# Side-chain substitutions in a nanobody designed against YajD

The target is YajD, a putative HNH nuclease from Hymenobacter; the sequence used may represent one domain of the protein. The site combines short helical stretches with neighbouring strands and loops, and the binder is a 124-residue nanobody (VHH).

Target sequence: MPSLPKPVRRPWQPTPQKREYQQHAARSPEYGTARWQKARVAQLARQPCCAACTAVGRTTPATVADHIQPVRLGGDFWDPANHQSLCRPCHQRKSASERAQ

Starting nanobody: QVQLQESGGGLVQAGGSLRLSCAASGRTSSIWMMGWFRQAPGKEREFVAAIFWGGGVPYDADSVKGRFAISRDNAKNTVYLQMNSLKPEDTAVYYCAALASPTQNLRWRNWDYWGQGTQVTVSS

The predicted pose of the binder on its target:
Amino acid sequence: MPSLPKPVRRPWQPTPQKREYQQHAARSPEYGTARWQKARVAQLARQPCCAACTAVGRTTPATVADHIQPVRLGGDFWDPANHQSLCRPCHQRKSASERAQ
Amino acid sequence: QVQLQESGGGLVQAGGSLRLSCAASGRTSSIWMMGWFRQAPGKEREFVAAIFWGGGVPYDADSVKGRFAISRDNAKNTVYLQMNSLKPEDTAVYYCAALASPTQNLRWRNWDYWGQGTQVTVSS
């Protein structure tokens, strides 16, 4: 079976996917690396419970490796001392707080 | 090295309202979460409310949900506890607390910094 031709973009046509994704906050490219995946796995193994839930007297499994100080606000991306484990709801609460800064 | 100064405690009739304030000073840029705890006579200290330092969606204990609200004034390094529909069982010493960072030894009653406490007394 012949392969389908790849879509040809003419030089005057904008890239629609790039336009759509520009409306979201840009992520650091380091999140897409194998180095980050290893760091994330290590952080969740080191701290398997949500830190924010623990702080308020609850025990909840963590699923997110998060930067304590956001990288866009000057936090070190790679320093494990700037990493913490959160559950998704607590990560969402923290992310909303950081957008207000 | 964070100092916490509480204010706003006092005597109030049941059904009334009171607003506690907690001013943070020192290395406030290191604060991760701020919270309120309380301790009634003969009881253990209990969690009341907490919020990330930047604000956002707060955490509330079930016993105060819908009646108490924590909030933050970013410009003044101050958190507040608005207490409405007060009941005699809310009578306690209320403590402001700050948590500088999440650690593996984190326990919910061992936050890093504590105020001196302010008495809230709710009369029938």
């Amino acid at each position: 079976m012949p392969s389908l031709p790849k879509p040809v973009r003419r030089p005057w046509q904008p890239t629609p996917q790039k336009r759509e994704y520009q409306q979201h906050a840009a992520r650091s490219p380091e999140y897409g690396t194998a180095r980050w995946q290893k760091a994330r796995v290590a952080q969740l193994a080191r701290q398997p419970c949500c830190a924010a839930c623990t702080a308020v007297g609850r025990t909840t499994p963590a699923t997110v490796a998060d930067h304590i100080q956001p990288v866009r606000l000057g936090g070190d991306f790679w320093d494990p001392a700037n990493h913490q484990s959160l559950c998704r709801p607590c990560h969402q609460r923290k992310s909303a707080s950081e957008r207000a800064q | 090295q964070v100092q916490l100064q509480e204010s706003g405690g006092g005597l109030v009739q049941a059904g009334g309202s009171l607003r506690l304030s907690c001013a943070a000073s020192g290395r406030t840029s290191s604060i991760w979460m701020m919270g309120w705890f309380r301790q009634a006579p003969g009881k253990e200290r209990e969690f009341v409310a907490a919020i990330f330092w930047g604000g956002g969606v707060p955490y509330d204990a079930d016993s105060v949900k819908g009646r108490f609200a924590i909030s933050r004034d970013n410009a003044k390094n101050t958190v507040y506890l608005q207490m409405n529909s007060l009941k005699p069982e809310d009578t306690a010493v209320y403590y402001c607390a700050a948590l500088a960072s999440p650690t593996q030894n984190l326990r919910w009653r061992n936050w890093d910094y504590w105020g001196q406490g302010t008495q809230v007394t709710v009369s029938s």

Residues are numbered sequentially along each chain, without an antibody numbering scheme. The site includes helical target residues A51, A52, T54, A55, V56, C90, R93, K94 and S97, strand residues Q84 and L86, and loop residues Q47, C49 and I68.

All structures and effects on binding are computed, not measured, and reflect a structure prediction model's assessment of the interface. Each variant is built from and compared with the reference, the best design up to that point. Substitutions always refer to the nanobody.

## 1. M33F and G54S

Predicted affinity increases with M33F in CDR1 and G54S in CDR2. M33 only grazes target A55, whereas F33 packs against target A52, A55 and V56, a small aliphatic patch suited to a nonpolar ring. Position 54 goes from marginal contact with target S97 and Q101 to a backbone hydrogen bond with S97.

Binder V57 now bonds backbone to backbone with target R93, and binder W32 and L99 gain target A55, although W32 stops packing on target A52 and Q84. The contributions of the two substitutions cannot be separated. Both are carried into the new reference.

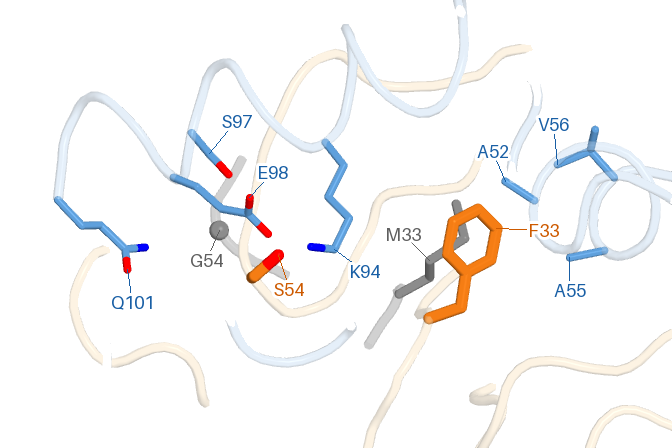
M33F and G54S near target A52, A55, V56 and S97, with old side chains in gray, new ones in orange and target residues in blue. Each close-up shows one of several predicted models, with close polar atoms joined by dashes; the discussion ignores those that don't recur across predictions.

## 2. W32Y

W32Y in CDR1 makes the nanobody less likely to bind, by the model. Tyrosine keeps the hydrogen bond to target Q84 and packs against it, but gives up tryptophan's contacts with target A51 and A55. Binder F33 also loses target V56, which binder W108 picks up. The larger indole probably covers the alanines better, and W32 stays.

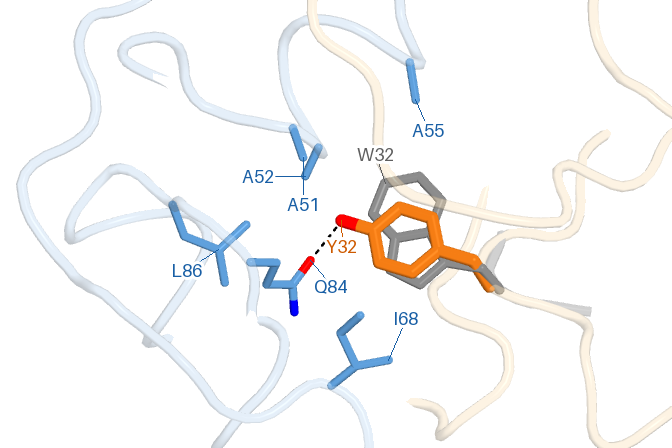
W32Y with target A51, A55 and Q84.

## 3. F33Y and P102R

Combining F33Y with P102R in CDR3 sharply decreases predicted affinity. In the reference, F33 covers the aliphatic patch and P102 rests on target I68 and Q84; the variant cannot be placed reliably. A hydroxyl or a long charged side chain could be costly against these largely nonpolar surfaces, but neither is tested alone. Neither is kept.

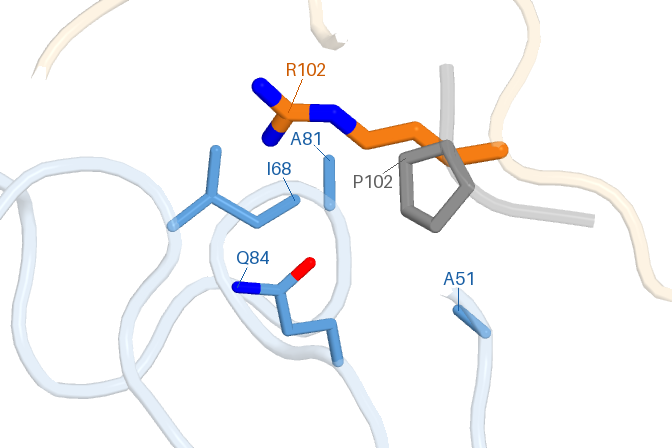
P102R, with the variant laid onto the earlier pose, near target I68 and Q84.

## 4. F33S and P58L

With F33S and the CDR2 substitution P58L, the model finds binding much less likely. Serine makes no consistent contact where phenylalanine covers target A52, A55 and V56. L58 reaches target A52 but lacks proline's backbone hydrogen bond to target R93. Binder V57 loses its backbone pairing with R93, and binder Y59 its packing there. Either disruption could explain the decline, and the reference stands.

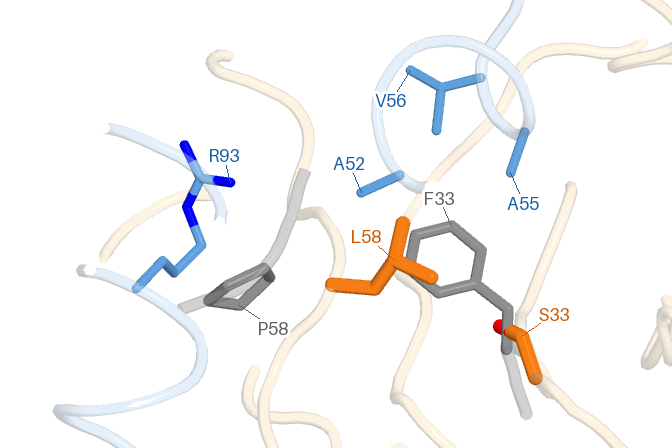
F33S and P58L beside target A52, A55, V56 and R93.

## 5. S54Y and Y59A

A large decrease in predicted affinity follows S54Y and Y59A, both in CDR2. Y54 trades the backbone bond to target S97 for packing on target R93, K94 and S97. A59 retains target V56 but cannot reach C90 or R93 as tyrosine does. The pose shifts, breaking the backbone pairing of binder V57 and separating framework F47 from target V56. The new ring apparently fails to offset these losses, and the pair is dropped.

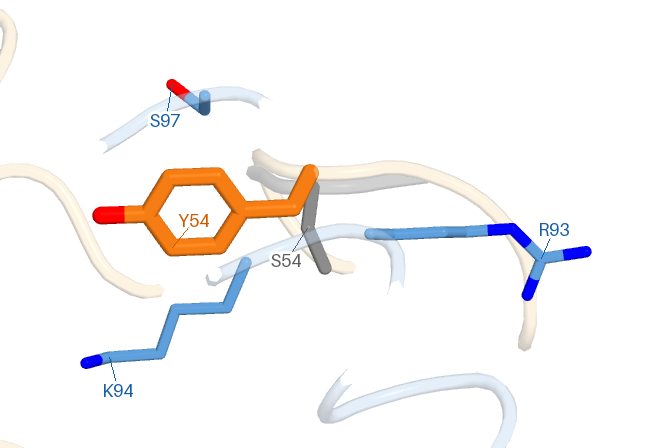
S54Y near target R93, K94 and S97, with the old binder laid onto the new pose.

## 6. G55Q and N105Q

The variant carrying G55Q in CDR2 and N105Q in CDR3 is far less likely to bind, by the model. In the reference, G55 only brushes target S97 and N105 has no stable contact. The variant has no dependable pose, so contacts offer little explanation; loop shape may be affected. It is discarded.

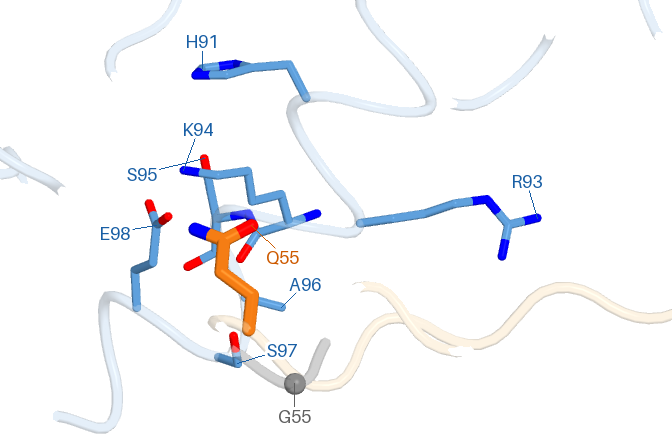
G55Q, with the variant laid onto the earlier pose, near target R93, K94 and S97.

## 7. S54Q and L106Y

Predicted affinity falls steeply when S54Q accompanies L106Y in CDR3. Larger side chains replace S54, whose backbone bonds to target S97, and L106, which packs on target A55. No convincing complex emerges. Crowding at either position is plausible, and the reference is unchanged.

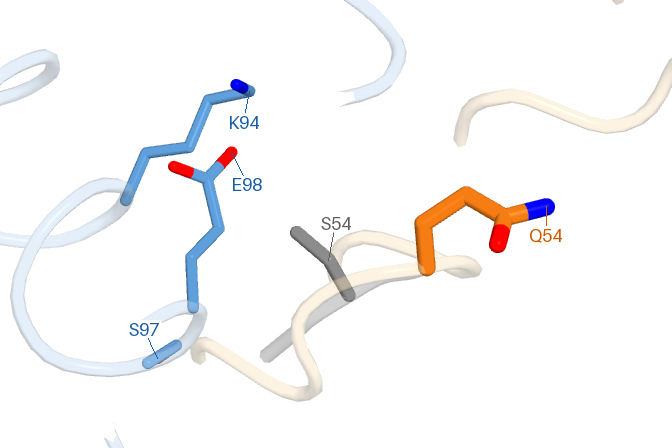
S54Q beside target K94, S97 and E98.

## 8. Q104N

Q104N in CDR3 leaves predicted affinity essentially unchanged. Both amides pack on target Q47 and C49 and hydrogen-bond to the C49 backbone, so one methylene appears dispensable. With no clear gain, Q104 remains.

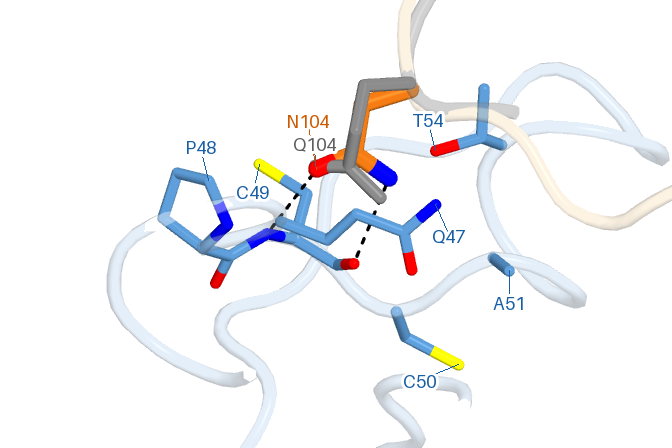
Q104N with target Q47 and C49.

## 9. W111Y

The CDR3 substitution W111Y greatly decreases predicted affinity. Like tryptophan, tyrosine packs on target A55 and hydrogen-bonds to its backbone, so local contacts do not explain the result. Elsewhere, binder F33 loses target A52 and binder V57 its backbone pairing with target R93, although binder G55 gains a bond to target S97. The indole may help seat the whole interface, and it is retained.

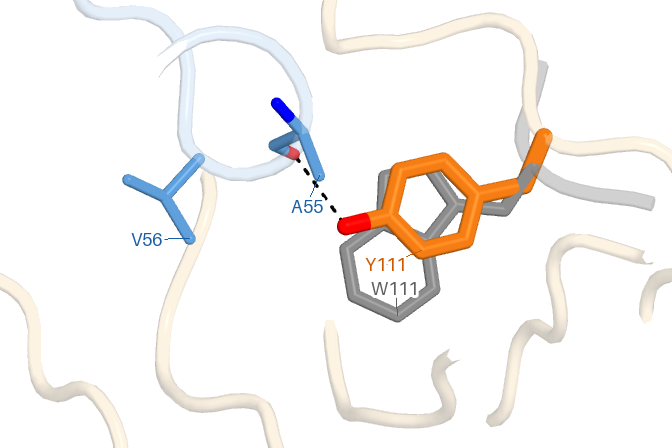
W111Y beside target A55 and V56.

## 10. S54P

S54P alone makes binding much less likely, by the model. Serine's backbone bonds to target S97, whereas the proline variant has no reliable placement. Proline removes the amide hydrogen and restricts backbone angles, probably distorting this turn. S54 stays.

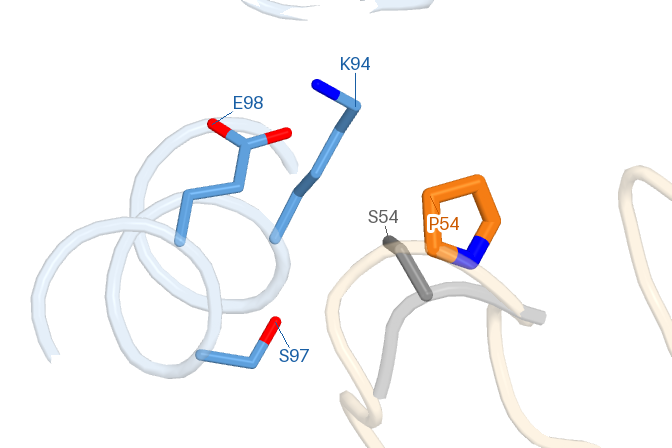
S54P, with the variant laid onto the earlier pose, near target K94, S97 and E98.

## 11. G55A

With G55A, predicted affinity drops markedly. Glycine makes only glancing contact with target S97, yet adding a methyl group leaves the pose uncertain. Together with the G55Q variant, this suggests that the turn needs glycine's backbone freedom or has no room for a side chain. Glycine is kept.

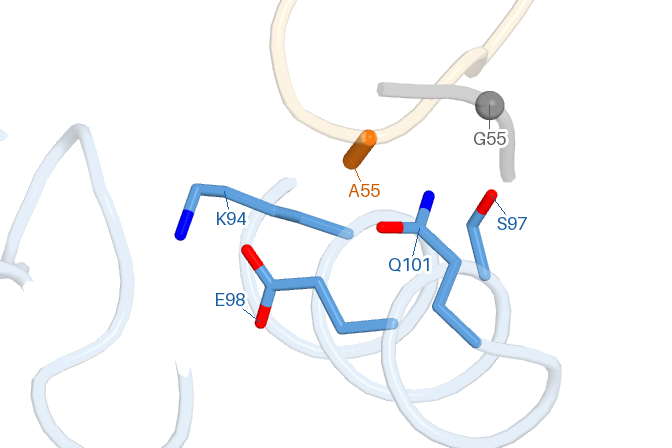
G55A near target K94, S97, E98 and Q101.

## 12. F52Y and P58K

The model rates the CDR2 pair F52Y and P58K as far less likely to bind. Reference F52 packs on target A52 and K94, and the P58 backbone bonds to target R93; the variant yields no trustworthy arrangement. Possible causes include burying a hydroxyl, losing proline's rigidity and placing a positive charge near R93. Neither substitution is adopted.

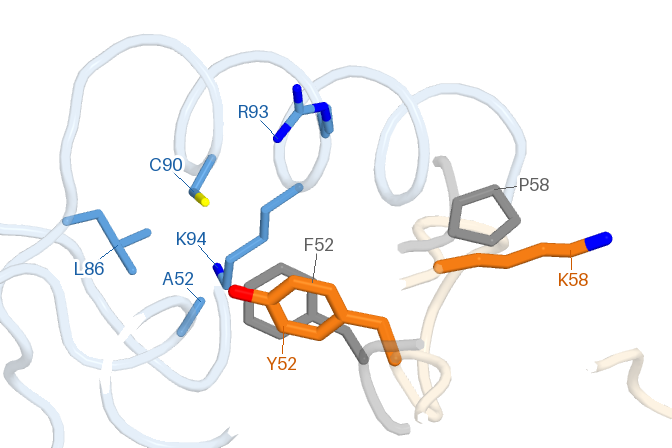
F52Y and P58K with target A52, L86, R93 and K94.

## 13. L106M

Predicted affinity holds about level with L106M. Leucine packs on target A55, while methionine merely skims target T54. That packing therefore seems to contribute little, and the reference keeps leucine.

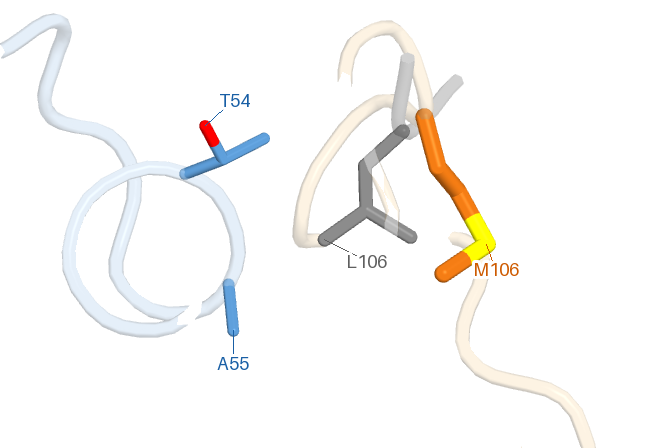
L106M beside target T54 and A55.

## 14. P58W

P58W causes a large decrease in predicted affinity. The backbone bond from position 58 to target R93 survives, but the pose moves. Binder V57 gains packing on target K94 and loses its backbone pairing with R93, while binder Q104 stops packing on target Q47. In line with the leucine and lysine variants, compact, rigid proline probably holds this segment in register. It remains.

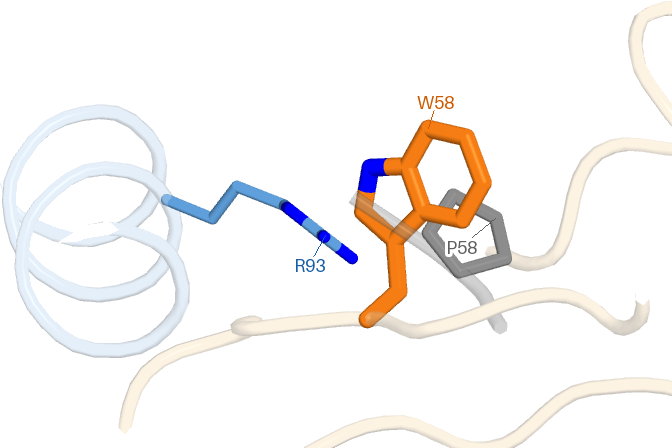
P58W beside target R93.

## 15. G56H and L106S

Binding becomes much less likely, by the model, with G56H in CDR2 and L106S. Binder G56 lightly touches target R93 and S97, and histidine is equally marginal against S97 and Q101. S106 exchanges packing on target A55 for faint contact with T54. Binder F33 loses target A52, and binder V57 its backbone pairing. Since L106M sheds the same A55 contact without penalty, G56H is a plausible cause, though it is not isolated. Both are set aside.

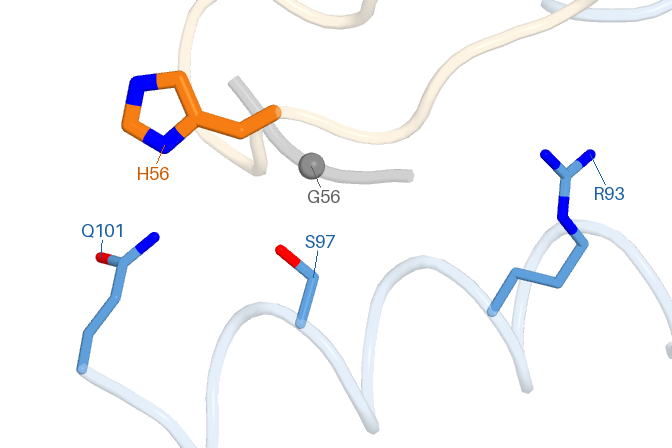
G56H near target R93, S97 and Q101.

## 16. R107G

R107G in CDR3 increases predicted affinity. Neither arginine nor glycine contacts the target consistently, but binder T103 gains packing on target T54 and A55, and binder L106 on T54. Glycine may let the loop settle closer to this helix. The variant becomes the reference.

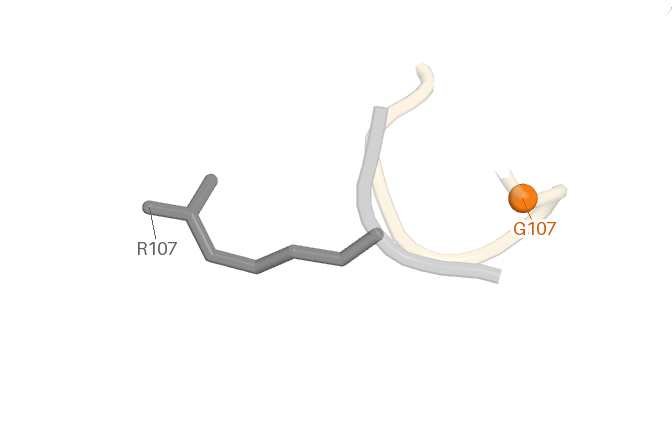
R107G, with the old binder laid onto the new pose and no target residue close enough to draw.

## The final design and what the target favors

The best design carries M33F, G54S and R107G. It has a confidently modelled interface and much higher predicted affinity than the starting nanobody.

Final nanobody: QVQLQESGGGLVQAGGSLRLSCAASGRTSSIWFMGWFRQAPGKEREFVAAIFWSGGVPYDADSVKGRFAISRDNAKNTVYLQMNSLKPEDTAVYYCAALASPTQNLGWRNWDYWGQGTQVTVSS

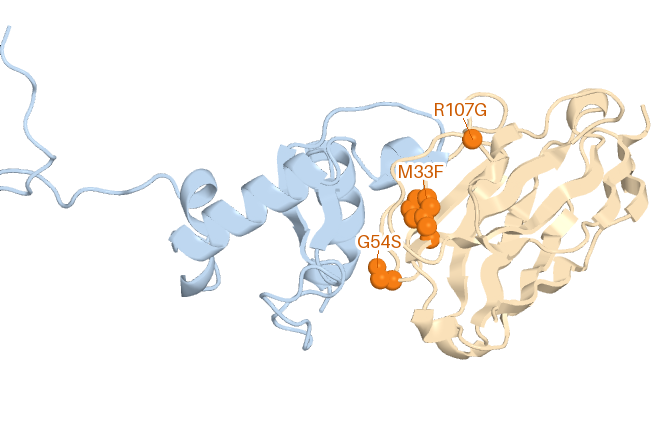
The final complex, with the target in pale blue, the binder in pale orange and side chains that differ from the start as orange spheres.

The predictions favor aromatic coverage of target A51, A52, A55 and V56, supplied by binder W32, F33, F47 and W111. The tryptophans also hydrogen-bond, W32 to target Q84 and W111 to the target A55 backbone, and tyrosine is a poorer substitute for either. Binder F52 and Y59 extend the packing to target L86, C90, R93 and K94, although neither is varied alone.

At target R93 and S97, the model favors close backbone contact from CDR2, with a small residue at 54, glycine at 55 and probably 56, and proline at 58. Every variant seen to lose the backbone pairing between binder V57 and target R93 fares much worse.

In CDR3, the favored design places P102 against target I68, an amide at 104 beside target C49, and glycine at 107, with leucine or methionine tolerated at 106. The predictions argue against shrinking the tryptophans, adding bulk to the CDR2 turn or putting proline at 54.